# Side-chain replacements in a minibinder against archaeal ribose-5-phosphate isomerase A

A phenylalanine stood out at the binding site on archaeal ribose-5-phosphate isomerase A, an aromatic ring among largely polar helices and loops. An 84-residue minibinder was varied against this site, each variant being made from the best design so far, termed the parent. All structures and effects on binding were computed predictions, not measurements.

Target sequence: MKTEGGTDAAKRRAGERAAEEVEGGDVVGLGTGSTTAYAIEAIGEAVANGLEVQGIPTSFQSRQLALEVGIPLTTLEAVDTVDLAIDGADQVVDDPDSSAHGALIKGGGAAHTREKLVDAAAERFVVVADPSKLADRLERSVPLEVLPDAHTVVADRIRDLGGEPTLREAANKDGPVVTDNGNLVLDCEFGPIDDPDELAAVLSSVPGVVEHGLFVDLADVTYVGTDDNVAIREY

Starting binder: QTFDYAERLAAYRALLDEYGVAFYRQIKEENGYDDDDDEEIENEVKTELYEGTMNASDDDLAELLDMYRNGDDDFDEFLRILRR

Backbone model:
């Protein structure tokens, strides 16, 4: 059973530590999720105290929170650079001896296409997490955003790669989940992933895949919040 | 007025940005979700809003977009039109 207070303290510590990296004049990618929400709140407090920044949200929830806390918004196409992105992860490789150290899985909320666009554009990508997200290898299912017409052909290709694809279904609605781009999601099980760089390259090559949930060679640092501290993972 | 696929997709994204949080609260309450269900709720919000936007008559979509352009925050009316 989850203890909300302990988990919230850890998430707050990670989010607030990431927010400390924001400097005046920055364009900041504002990720999605409860841990990132603490970063957005801390940035909003800094803006109220005179910090000049612009935010690029990755979801309708992060957009609304940014507006509520007074962060001026911009868009990816309106800026020359993204100085910093702060985002969470579903899983992070934590093995300094691994070539995959710092690789992530994202996409549980079906926002990984917009998240990857912002996070990859950033000059510095800061991940916020609690210890439950750390793993020796990525092993959760990998979400694929797929064109609707292509979902069965992509699923067959995933089976040929040794994966097990499942079309994501909405729990209380008829039909599959639809992304913020109007596409479908295949949740693909590969078991433990030894070489996420190689798998990511293969997934990106499949016609009909818009974007996938493997974030490789993108993160610069992870702040891991605990109940009493923040651990730092640099890549 | 008529709306093609690209215009309906643009409407979906605009309405999601404006009404997504209100929709999130509605879905959470209707289905008895709790705070641990965030991803499921987000997935359902996007799915229902997309389906409603794509399947709305041209007249209904024009009405939803008028609400959006006017900053109308009457979410009960928005939802009534969307689910029509």
């Amino acid at each position: 059973m989850k203890t909300e207070g302990g988990t919230d303290a850890a998430k707050r510590r990670a989010g607030e530590r990431a927010a400390e990296e924001v400097e005046g004049g920055d364009v900041v990618g504002l990720g999605t999720g409860s841990t990132t929400a603490y970063a957005i709140e801390a940035i909003g407090e800094a803006v109220a105290n005179g910090l000049e920044v612009q935010g690029i949200p990755t979801s309708f929830q992060s957009r609304q929170l940014a507006l509520e806390v007074g962060i001026p918004l911009t868009t990816l196409e309106a800026v020359d650079t993204v100085d910093l992105a702060i985002d969470g992860a579903d899983q992070v490789v934590d093995d300094p001896d691994s070539s995959a150290h710092g690789a992530l899985i994202k996409g549980g909320g079906a926002a990984h296409t917009r998240e990857k666009l912002v996070d990859a554009a950033a000059e510095r990508f800061v991940v916020v997490a609690d210890p439950s997200k750390l793993a020796d290898r990525l092993e959760r299912s990998v979400p694929l955003e797929v064109l609707p017409d292509a979902h069965t052909v992509v699923a067959d290709r995933i089976r040929d790669l040794g994966g097990e694809p499942t079309l994501r279904e909405a729990a209380n609605k008829d039909g599959p989940v639809v992304t913020d781009n109007g596409n479908l999601v295949l949740d693909c099980e590969f078991g433990p992933i030894d070489d996420p760089d190689e798998l990511a390259a293969v997934l990106s090559s499949v016609p009909g895949v818009v974007e996938h949930g493997l974030f490789v060679d993108l993160a610069d640092v992870t702040y891991v919040g605990t109940d009493d501290n923040v651990a730092i993972r640099e890549y | 007025q008529t709306f093609d696929y690209a215009e309906r997709l643009a409407a979906y994204r605009a309405l999601l940005d404006e009404y997504g949080v209100a929709f999130y609260r509605q879905i959470k309450e209707e289905n008895g979700y709790d705070d641990d269900d965030d991803e499921e709720i987000e997935n359902e919000v996007k799915t229902e809003l997309y389906e409603g936007t794509m399947n709305a008559s041209d007249d209904d979509l024009a009405e939803l977009l008028d609400m959006y352009r006017n900053g109308d925050d009457d979410f009960d009316e928005f939802l009534r039109i969307l689910r029509r």

## 1. Positions 39 and 48

With aspartate in place of Glu39 and tyrosine in place of Glu48, predicted binding held steady. Asp39 gained a hydrogen bond to the backbone of target Gly109, while Tyr48 gave up a salt bridge to target Lys173. Gain and loss may have cancelled, and neither replacement was kept.

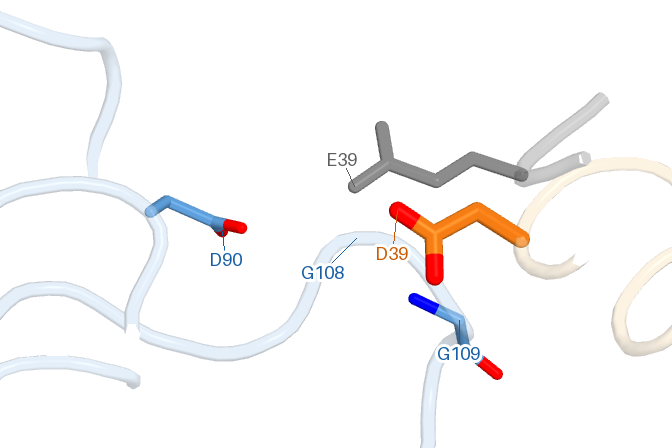
Aspartate (orange) in place of Glu39 (gray), with target Asp90, Gly108 and Gly109 (blue). These views use one predicted model apiece and draw its polar contacts as dashes; only those that persist from model to model count as bonds in the text.

## 2. Positions 24, 31 and 42

Histidine in place of Tyr24, lysine in place of Asn31 and glutamine in place of Glu42 made predicted binding much weaker. His24 and Gln42 both hydrogen-bonded to target Gln61, while Lys31 largely withdrew from target Asn172. These modest changes did not explain so large a loss. The parent stood.

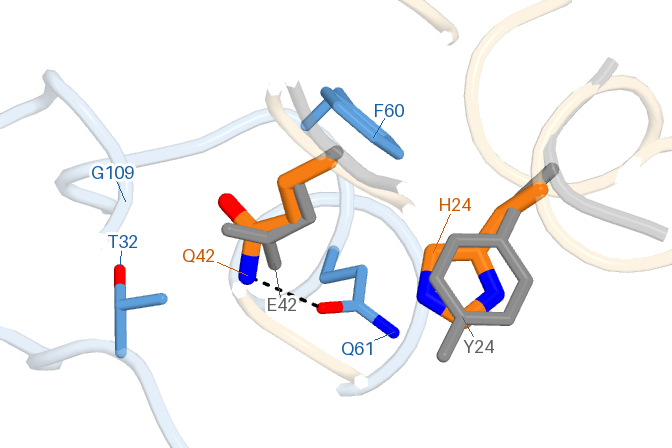
Glutamine in place of Glu42 and histidine in place of Tyr24, with target Phe60 and Gln61.

## 3. Position 16

Phenylalanine in place of Leu16 appeared highly detrimental to modelled binding and was discarded. Leucine had rested against target Phe60 and Asp180, whereas the variant could not be placed reliably on the target. The larger, rigid ring may not have fitted.

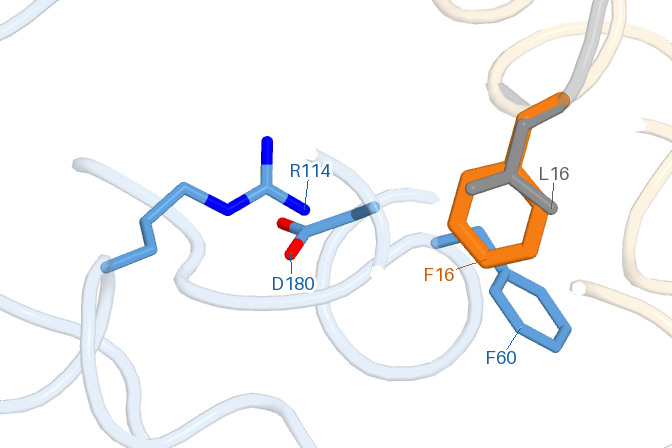
Phenylalanine in place of Leu16, overlaid on the parent's pose, with target Phe60, Arg114 and Asp180.

## 4. Positions 13 and 50

Given leucine in place of Arg13 and lysine in place of Tyr50, the design ended up a far weaker predicted binder and was dropped. No dependable binding arrangement emerged. Any relief of repulsion between Arg13 and target Arg114 was perhaps outweighed by losing the ring that had covered target Val178 and Gly182, although either replacement could have been responsible.

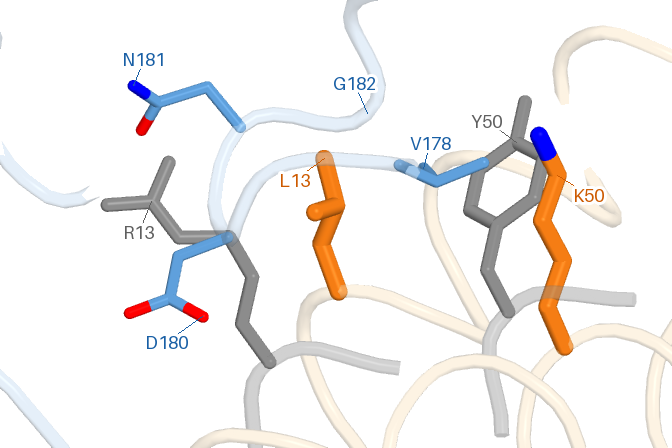
Lysine in place of Tyr50 and leucine in place of Arg13, with target Val178, Asp180, Asn181 and Gly182.

## 5. Positions 43 and 75

When the binder carried aspartate in place of Asn43 and valine in place of Phe75, its predicted affinity fell sharply. Its placement became uncertain, and the parent was retained. Asn43 had lain against target Val177, where a charge might be unwelcome; Phe75 had no lasting target contact but may have supported the binder's fold.

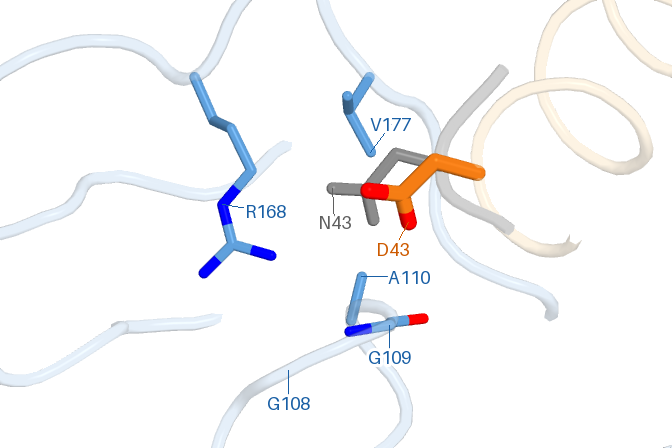
Aspartate in place of Asn43, with target Gly108, Gly109, Arg168 and Val177.

## 6. Positions 39 and 46

Introducing aspartate in place of Glu39 and arginine in place of Lys46 gave tighter predicted binding. Asp39 again hydrogen-bonded to the backbone of target Gly109. Lys46 had bonded to the target backbone at Gly109 and Ala110; Arg46 instead linked Gly109 to Val178 and lay along target Thr179 and Asp180. Its broad guanidinium group plausibly suited bridging these loops, although its contribution was not isolated. This variant became the parent.

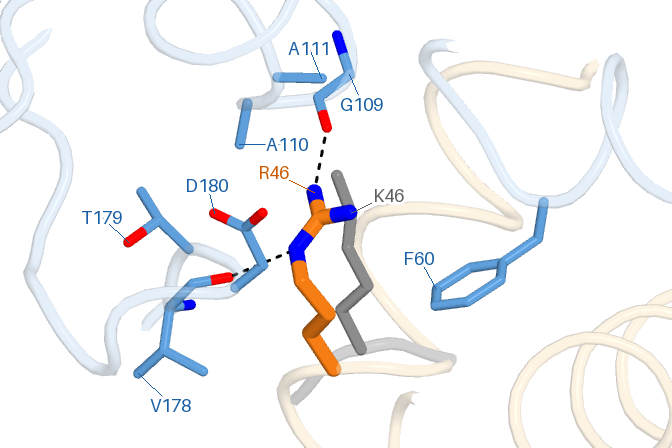
Arginine in place of Lys46, with target Gly109, Ala110 and Val178 to Asp180.

## 7. Position 12

Phenylalanine in place of Tyr12 made predicted binding essentially no different and was not adopted. The hydrogen bond to the backbone of target Thr179 disappeared, but the ring stayed against target Asp180 and met Val178, suggesting that the hydroxyl was dispensable.

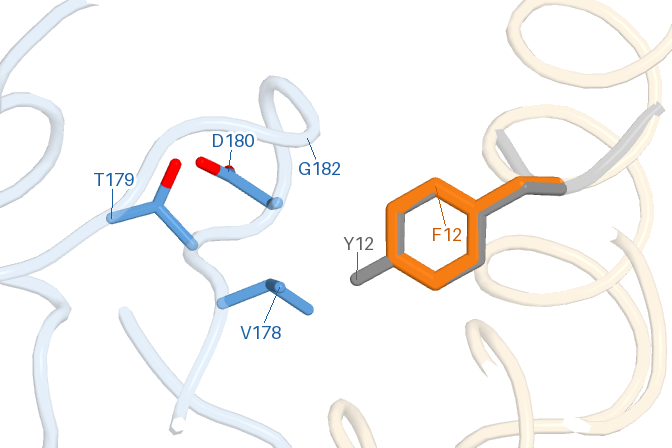
Phenylalanine in place of Tyr12, with target Val178, Thr179, Asp180 and Gly182.

## 8. Position 46

Tyrosine in place of Arg46 appeared detrimental to computed binding. The ring touched target Phe60, Ala110, Ala111, Thr179 and Asp180 but lacked arginine's hydrogen bonds to the target backbone at Gly109 and Val178. Packing apparently could not replace that bridge, and arginine stayed.

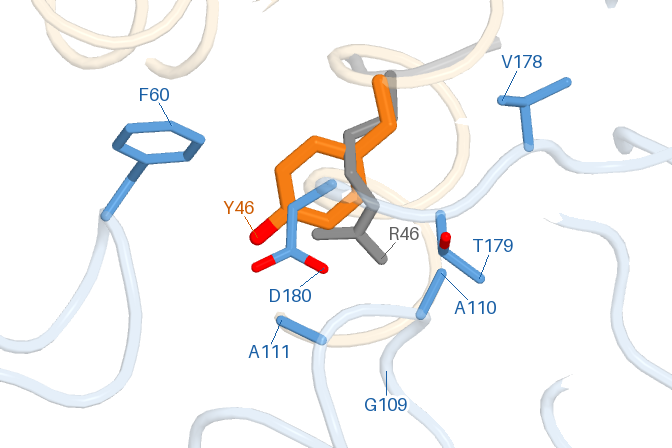
Tyrosine in place of Arg46, with target Phe60, Gly109, Ala110 and Val178.

## 9. Positions 16 and 46

With tryptophan in place of Leu16 and methionine in place of Arg46, the design ended up a much weaker predicted binder and was set aside. Met46 packed between the target loops without arginine's hydrogen bonds. Trp16 still met target Phe60 and Asp180, though its bulk may have added to the penalty, as the earlier phenylalanine suggested.

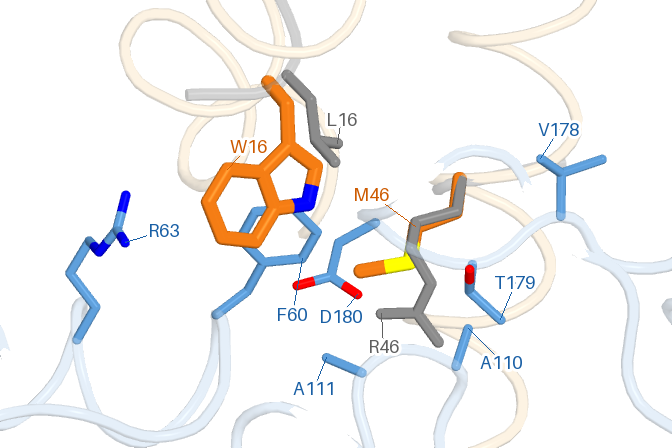
Methionine in place of Arg46 and tryptophan in place of Leu16, with target Phe60, Ala110 and Asp180.

## 10. Positions 36, 39 and 44

Once the binder carried glutamate in place of Asp36, phenylalanine in place of Asp39 and lysine in place of Glu44, its expected affinity dropped steeply. Position 36 lost its salt bridge to target Lys11, and position 39 its hydrogen bond to target Gly109. Lys44 traded hydrogen bonds with target Asn172 for a salt bridge to target Asp174, which seemingly could not offset the combined losses. None was kept.

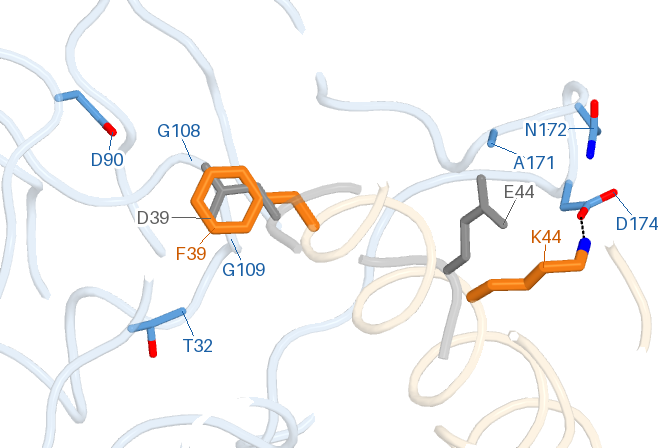
Phenylalanine in place of Asp39 and lysine in place of Glu44, with target Gly109, Asn172 and Asp174.

## 11. Positions 20, 46 and 51

Introducing serine in place of Gly20, leucine in place of Arg46 and valine in place of Glu51 gave looser predicted binding. Ser20 gained contact with target Phe60, and position 51 remained peripheral. Leu46 lay along target Val177 to Thr179, but its side chain could not form hydrogen bonds, a likely though unisolated cause. The parent was unchanged.

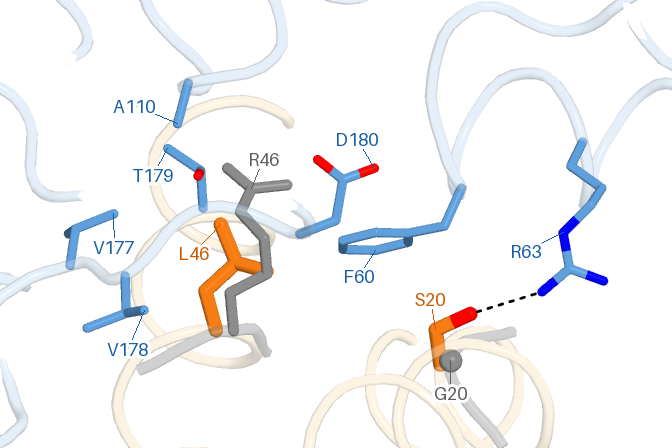
Leucine in place of Arg46 and serine in place of Gly20, with target Phe60 and Val177 to Asp180.

## 12. Positions 21, 25 and 30

Alanine in place of Val21, serine in place of Arg25 and aspartate in place of Glu30 made modelled binding weaker. Ala21 no longer reached target Arg63, Ser25 lost the hydrogen bond to target Gln64, and Asp30 fell short of target Lys173. Binder Asp17 also lost its bonds to Arg63. Together, the shorter side chains probably loosened the first helix's hold, and they were not retained.

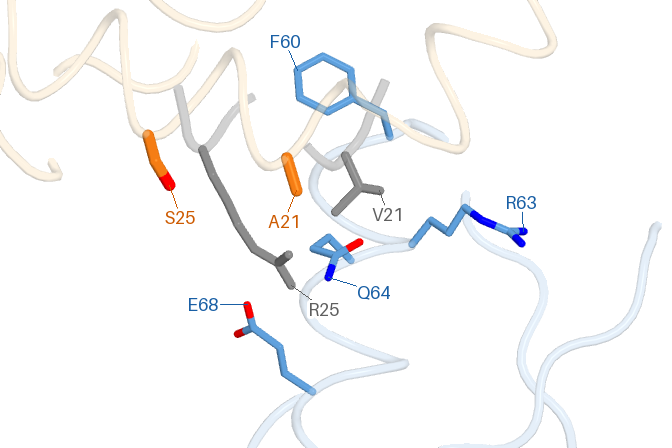
Alanine in place of Val21 and serine in place of Arg25, with target Arg63 and Gln64.

## 13. Positions 25, 44 and 50

Lysine in place of Arg25, aspartate in place of Glu44 and phenylalanine in place of Tyr50 appeared beneficial to predicted binding. Glu44 had hydrogen-bonded to the side chain and backbone of target Asn172; Asp44 engaged the backbone of both Ala171 and Asn172. Lys25 touched target Gln64 without the former hydrogen bond, and Phe50 preserved the packing against target Val178 and Gly182. The shorter carboxylate may have matched the loop better, but the gain belonged to the set, which formed the new parent.

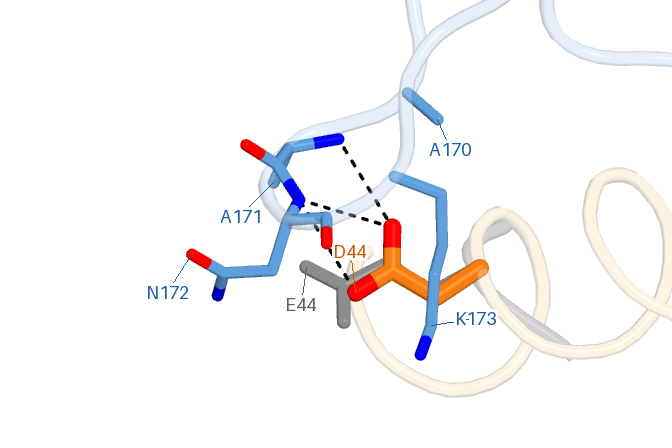
Aspartate in place of Glu44, with target Ala170 to Lys173.

## 14. Position 38

With alanine in place of Asp38, the design ended up a stronger predicted binder and became the parent. Both residues rested against target Gln61, so the contacts did not explain the gain. Alanine may have stabilized the binder's second helix or avoided the cost of partly burying a charge.

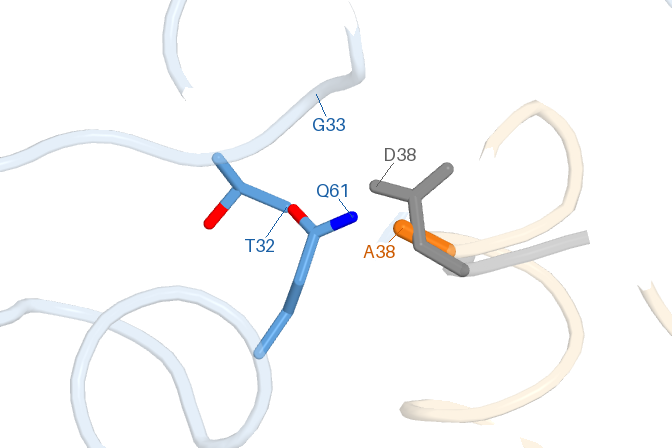
Alanine in place of Asp38, with target Thr32, Gly33 and Gln61.

## 15. Position 44

When the binder carried leucine in place of Asp44, its predicted affinity fell. Leucine lost the backbone hydrogen bonds and only grazed target Ala170 and Ala171. Binder Asn31 and Tyr33 also parted from target Asn172, and binder Glu30 lost a salt bridge to target Lys173. The aspartate, which seemed to anchor this region, was kept.

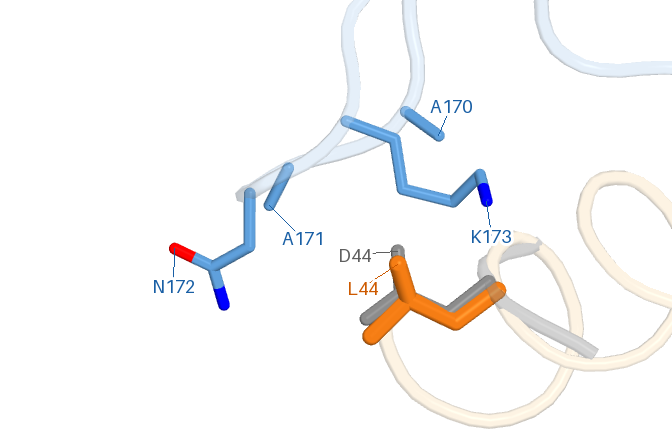
Leucine in place of Asp44, with target Ala170 to Lys173.

## What the predictions favored

The best design was variant 14, predicted to bind far better than the start. It had accumulated Lys25, Ala38, Asp39, Asp44, Arg46 and Phe50, and its interface was modelled with confidence.

Final binder: QTFDYAERLAAYRALLDEYGVAFYKQIKEENGYDDDDADEIENDVRTELFEGTMNASDDDLAELLDMYRNGDDDFDEFLRILRR

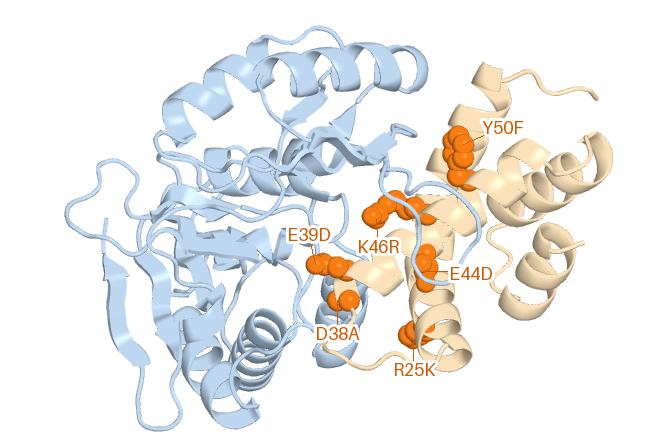
The final complex, with the target pale blue, the binder pale orange and side chains differing from the start as orange spheres.

The predictions chiefly favored polar side chains that hydrogen-bonded to the target's loop backbones. These were arginine at binder position 46, bridging target Gly109 and Val178, and aspartate at 44, holding target Ala171 and Asn172. Aspartate at 39 also bonded to Gly109, though it was never tested alone.

Around these anchors, the predictions preferred leucine at binder position 16 beside target Phe60 and alanine at 38 beside target Gln61. Aromatic rings at 12 and 50 were accepted with or without a hydroxyl. Combined replacements suggested, less firmly, keeping asparagine at 43 and enough reach at 21 and 25 to meet target Arg63 and Gln64. The choices to avoid were bulky aromatics at 16, aromatic or aliphatic substitutes for arginine at 46, and leucine, or possibly a positive charge, at 44.